# A helical minibinder against a RelE/StbE family toxin

The target is a RelE/StbE family addiction module toxin from Parabacteroides.

Target sequence: MAKGRQIKWTENPLAEANEIFDFYKKRNGNSRYSKFLRKEINETLKLVATQPTIGYPTEYPHIRHALVIPKYSIYYHYSDDLITVLVLWDNRRNPARLAYTLRNQDSQYLNEPTVPYEKQTSSTNVKE

Starting binder sequence: MSEKEKILKKFEEILEVLEEIEVVFDKAIDKLLEMIEENEEDSEKLEEIKKRFKEVVKEFYIYSAIEYMVYEMYYEVLNQ

Predicted complex (target, then binder):
């Protein structure tokens, strides 16, 4: 049906994923759970690659996030033809660190739409 | 100790227990994956094991949602 977008990993979330996989390998003495987790990551990425707006929004217009399993979320930038994984996040960590991590992404992922300035009214602080 | 500190301490005690239970789920999932590998040639037993695996993963999802909710409440208090 609809073509899926290509999937690209930036260096930091790829390193984080590998550290998580290594953690479970060491704890369990095998790679079974790490392979399970990698499969769950890939299934989530396939889903958002076909329909990026199934993820939840962030304050950045083209960055969204989705659960892999309840413990982990992926934060991704999307375009018409590309999903870029920006953060693999442990949902048990302090969200203030997530905000910092997102704010420090490459500026190409943080761009916002240009709007005429005459009446932009910032009622966007109303979140329901 | 302030009321905020008392509340945070109770959350931390709850979270410690929840994290211990999470490890139990992780290990149960690992064991079931091992059983799937060991029984690939016995189709009847394999289907039974796969059914149990799906049930445990579903229970893990429900449990993890509760744990995540407790973490959200904890950080709501902490970050105030």

Every structure and outcome here is a computed view of the interface, not a laboratory measurement.

## The second helix at the target's Arg92 to Pro95

The first candidate carries Y75W, which greatly helps predicted binding. Tyr75, late in the binder's second helix, packs against the target's Arg93, Asn94 and Pro95 and hydrogen bonds to the backbone of Arg92 and Asn94. Tryptophan keeps that packing and bonds to the backbone of Arg92 and Arg93. Its larger ring plausibly covers this stretch better while still supplying a hydrogen bond donor. The second helix also gains contacts with the target's Ile69 and Pro70, while the first loses some of its own. This candidate becomes the working design.

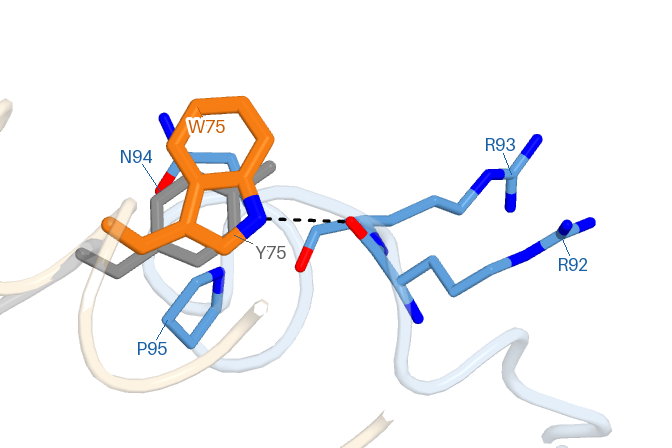
Y75W beside the target's Arg92, Arg93, Asn94 and Pro95, with the old side chain gray, the new one orange and target residues blue. These views use one predicted model apiece and draw its polar contacts as dashes; a bond that most other predictions lack is treated as absent in the text.

## The margins of the first helix

V23D is predicted to make the binder less potent than the working design. Val23 only grazes the target's Arg27, whereas aspartate forms a salt bridge with it. An exposed ion pair may be worth too little to offset aspartate's poor helix propensity and the contacts lost elsewhere.

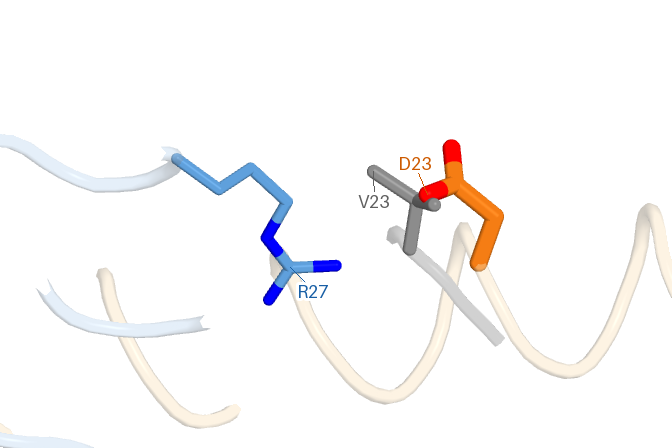
V23D beside the target's Arg27.

When I36E is modeled, the complex is strongly destabilized. Neither isoleucine nor glutamate at this binder position makes lasting contact with the target. Nearby, the target's Arg32 gains a salt bridge to the binder's Glu37 and loses a backbone hydrogen bond with its Asp30, which hardly explains so large an effect.

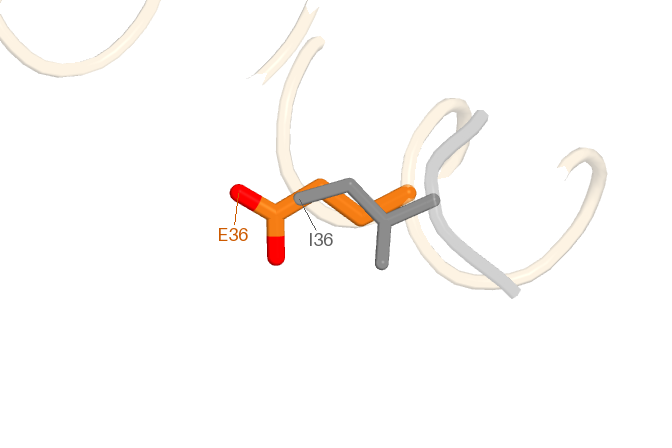
I36E, with no target residue near enough to show.

## Around the target's Pro70, Lys71 and Arg92

With A65Q, predicted binding worsens. Ala65, on the second helix, rests against the target's Pro70. Glutamine does too, but the binder's Phe60 loses contact with the target's Lys71, suggesting that the longer side chain disturbs how the helix sits.

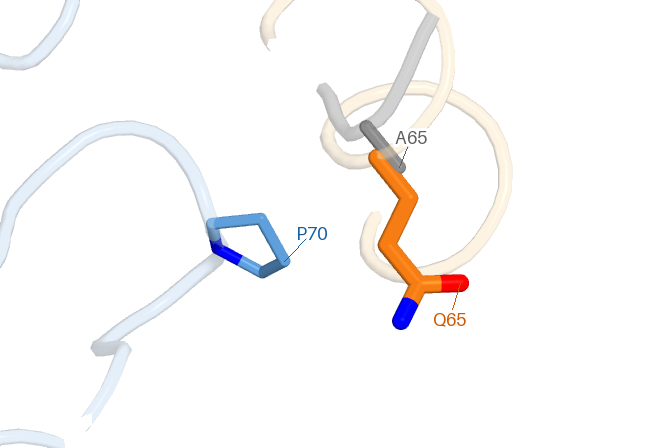
A65Q beside the target's Pro70.

Should S64Y be made, recognition of the target is expected to deteriorate. The binder's Ser64 lies against the target's Ile69 and Pro70. Tyrosine keeps Pro70 and reaches Lys71 and Arg92, but gives up Ile69. The binder's Val57, Phe60 and Tyr61 also lose contacts with the target's Phe36, Ile69 and Glu40, respectively, so the ring appears to fit at its neighbors' expense.

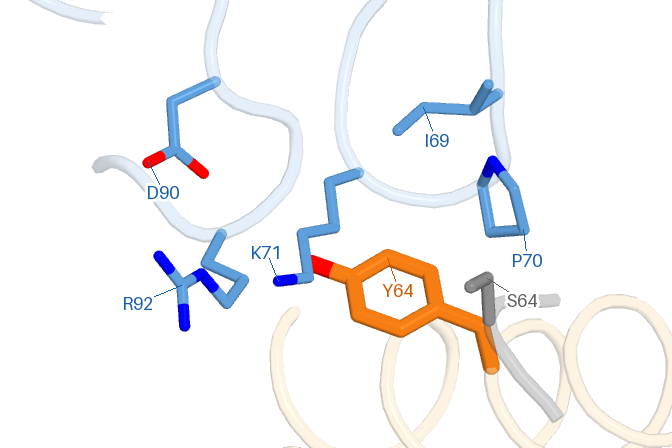
S64Y among the target's Ile69, Pro70, Lys71, Asp90 and Arg92.

Binding is next computed for Y71R, which hurts it. The binder's Tyr71 packs against the target's Arg92. Arginine preserves that contact but puts two positive charges together, a likely penalty, and the salt bridge from the binder's Glu22 to Arg92 disappears.

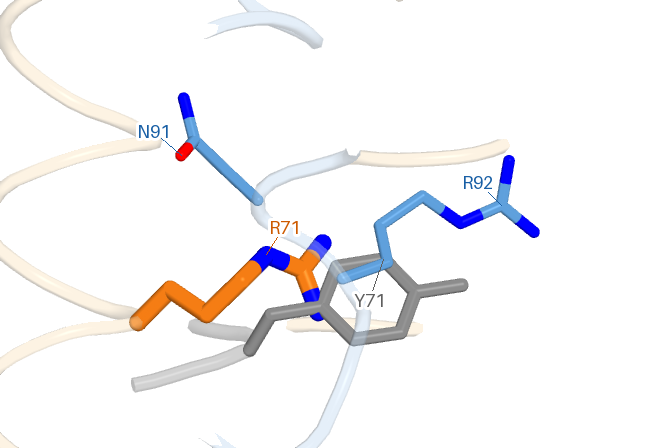
Y71R beside the target's Asn91 and Arg92.

E22A may, by prediction, leave the binder less potent than the working design. From the first helix, Glu22 forms salt bridges with the target's Lys71 and Arg92, whereas alanine scarcely reaches Lys71. The binder's Asp26 and Glu19 take over these partners, apparently without making up the loss.

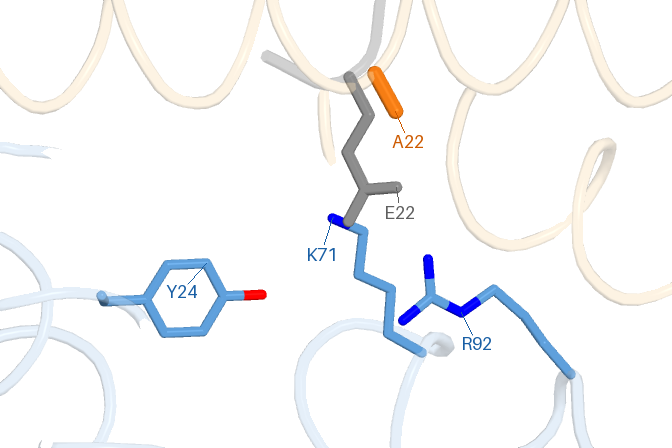
E22A with the target's Tyr24, Lys71 and Arg92.

Modeling Y71F yields a much less stable complex. Phenylalanine lies against the target's Arg92 as tyrosine does, and the other contact differences are confined to the target's distant Arg32. The hydroxyl of the binder's Tyr71 seems to matter, although the contacts do not show why.

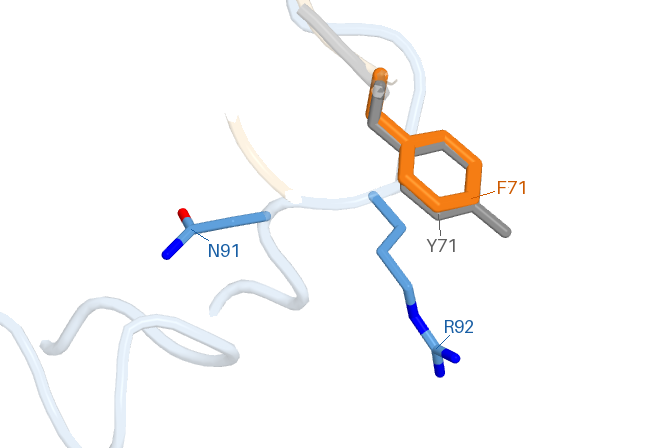
Y71F beside the target's Asn91 and Arg92.

In the case of S64W, computed binding worsens. Tryptophan touches the target's Pro70 and Lys71 but loses serine's contact with Ile69, and the binder's Ala65 comes away from Pro70. Together with S64Y, this suggests there is too little room for an aromatic ring.

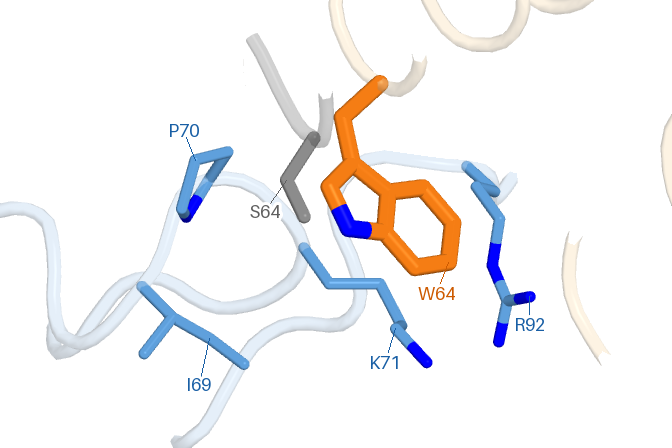
S64W among the target's Ile69, Pro70, Lys71 and Arg92.

If A65N is made, recognition is predicted to deteriorate sharply. Asparagine, like alanine, meets the target's Pro70, but the binder's Phe60 and Ser64 lose their respective contacts with the target's Lys71 and Ile69. Both amides tried here are larger and more polar than alanine, and asparagine's low helix propensity may add to the cost.

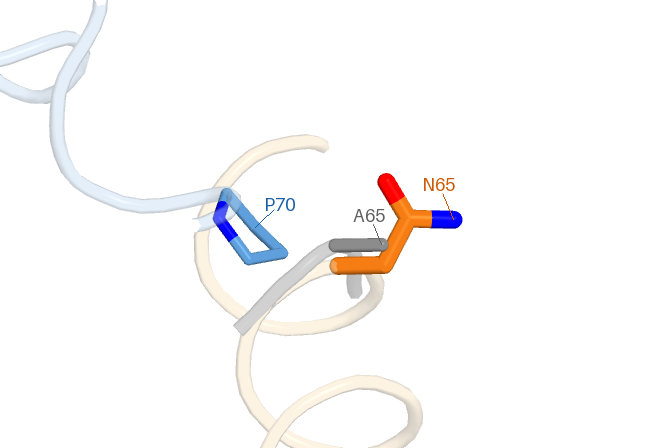
A65N beside the target's Pro70.

## The target's backbone at Arg92 and Arg93

Evaluation of W75F shows that it badly hurts predicted binding. The binder's Trp75 packs along the target's Arg93 to Pro95 and hydrogen bonds to the backbone. With phenylalanine, the binder cannot be placed reliably, so no new contacts can be described. Tyrosine and tryptophan can both donate a side-chain hydrogen bond and phenylalanine cannot, which suggests that a ring alone is insufficient. The working design still carries only Y75W.

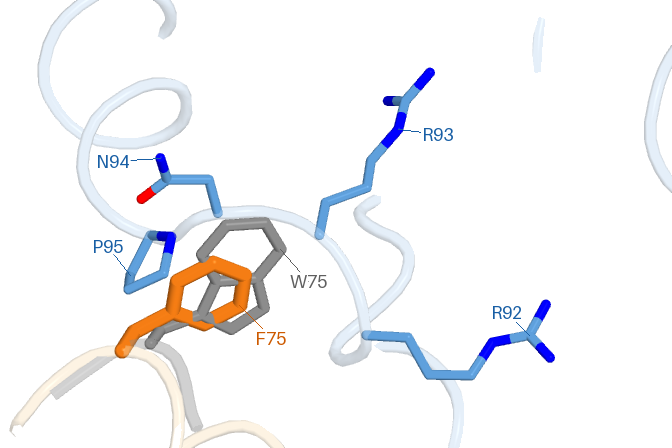
W75F, laid onto the working design's pose, with the target's Arg92, Arg93, Asn94 and Pro95.

## The middle and end of the first helix

D26V is predicted to render the binder far more potent than the working design. The binder's Asp26 forms a salt bridge with the target's Arg27, and both packs against and hydrogen bonds to its Tyr33. Valine gives up the polar contacts and packs against the target's Tyr24 and Tyr33. Meanwhile, the binder's Glu22 leaves the target's Lys71 and Arg92 to hydrogen bond with Tyr24 and pair with Arg27.

A nonpolar side chain probably suits the two aromatic rings better than a carboxylate, which must shed water to approach them, and Arg27 still has an acidic partner. D26V joins Y75W in the working design.

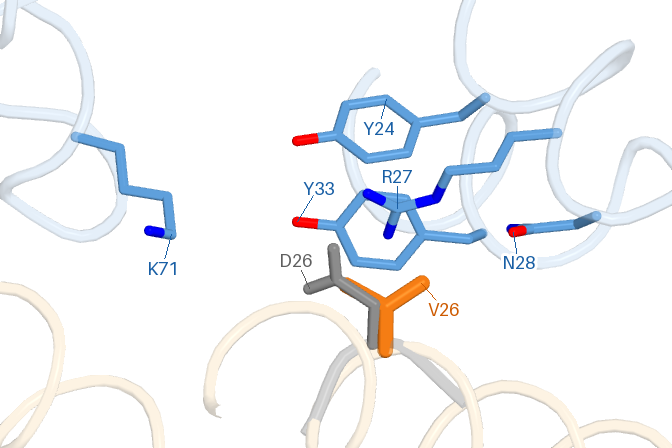
D26V among the target's Tyr24, Arg27, Asn28, Tyr33 and Lys71.

When I36E is modeled in this new working design, the complex is essentially unaffected. Again, neither side chain at binder position 36 holds a contact with the target. The earlier penalty thus seems to depend on the surrounding design. The change is not kept.

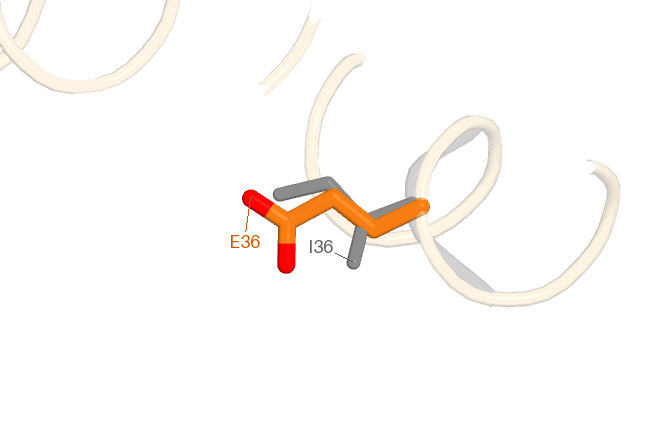
I36E in the design carrying Val26, with no target residue near enough to show.

## The second helix at the target's Glu40 and Ile69

For Y61P, predicted binding worsens greatly. The binder's Tyr61 hydrogen bonds to the target's Glu40 and packs against Ile69 and Pro70, while proline only brushes Pro70. The binder's Phe60 and Ser64 lose contacts too. Proline lacks the backbone NH that a helix uses, so distortion probably compounds the loss of the ring.

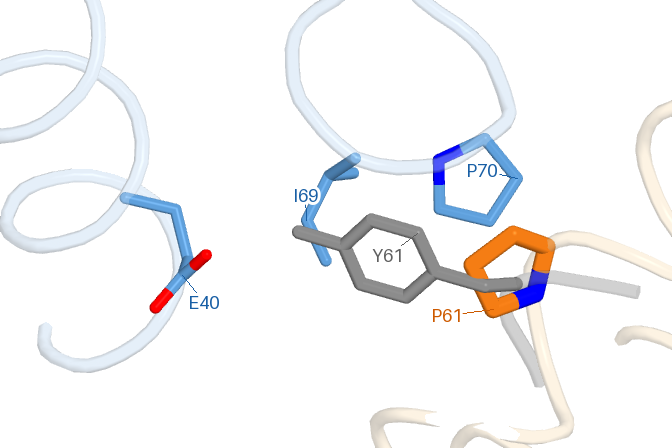
Y61P with the target's Glu40, Ile69 and Pro70.

## The edges of the interface

Should N79G be made, recognition is expected to continue largely unaltered. Asn79, near the binder's C terminus, hydrogen bonds to the target's Asn94, and glycine keeps no regular contact. A bond at a helix end, where fraying and water compete with it, may contribute little. The working design retains Asn79.

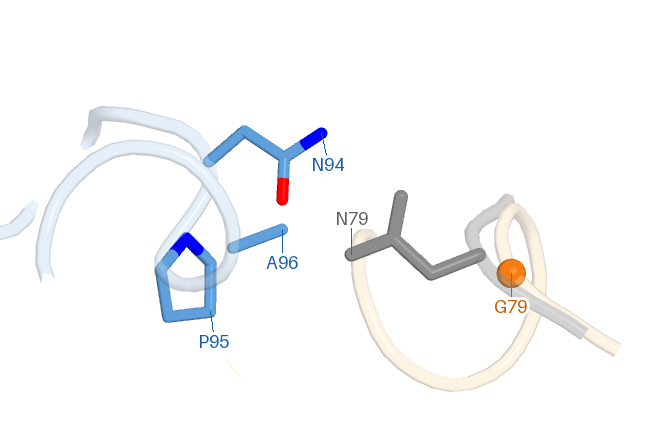
N79G beside the target's Asn94, Pro95 and Ala96.

Binding is computed for I21E, which neither appreciably helps nor hurts it. Neither residue at this first-helix position engages the target steadily, which may explain why a charge is tolerated. The change is not carried forward.

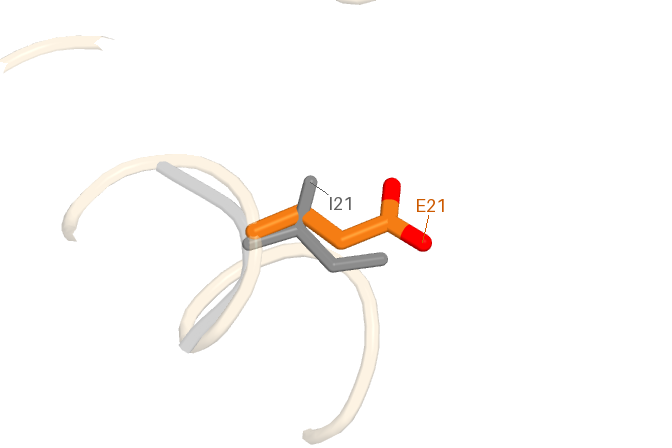
I21E, with no target residue near enough to show.

## The interface as a whole

The best design overall is Y75W/D26V. It is predicted to bind far better than the starting binder, and its interface is modeled with confidence.

Final binder sequence: MSEKEKILKKFEEILEVLEEIEVVFVKAIDKLLEMIEENEEDSEKLEEIKKRFKEVVKEFYIYSAIEYMVYEMYWEVLNQ

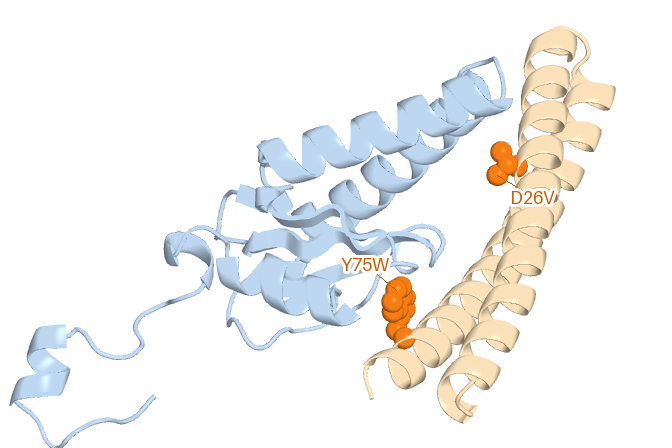
The whole final complex, with the target pale blue, the binder pale orange and the side chains changed by Y75W/D26V as orange spheres.

The predictions favor an aromatic hydrogen bond donor at binder position 75, with tryptophan the best of those tried, against the target's Arg92 to Pro95. At position 26 they favor nonpolar valine over aspartate, against the target's Tyr24 and Tyr33. The binder's Tyr61 is worth keeping for the target's Glu40, Ile69 and Pro70. Judged before D26V was added, so are its Tyr71 against the target's Arg92, an acidic residue at 22 within reach of the target's basic side chains, and small residues at 64 and 65 against the target's Ile69 and Pro70 loop.

The predictions disfavor phenylalanine at binder position 75, arginine or phenylalanine at 71, large rings at 64, amides at 65, proline at 61 and aspartate at 23. Glutamate at 21 and glycine at 79 appear tolerated, while glutamate at 36 is tolerated only in the design that carries Val26.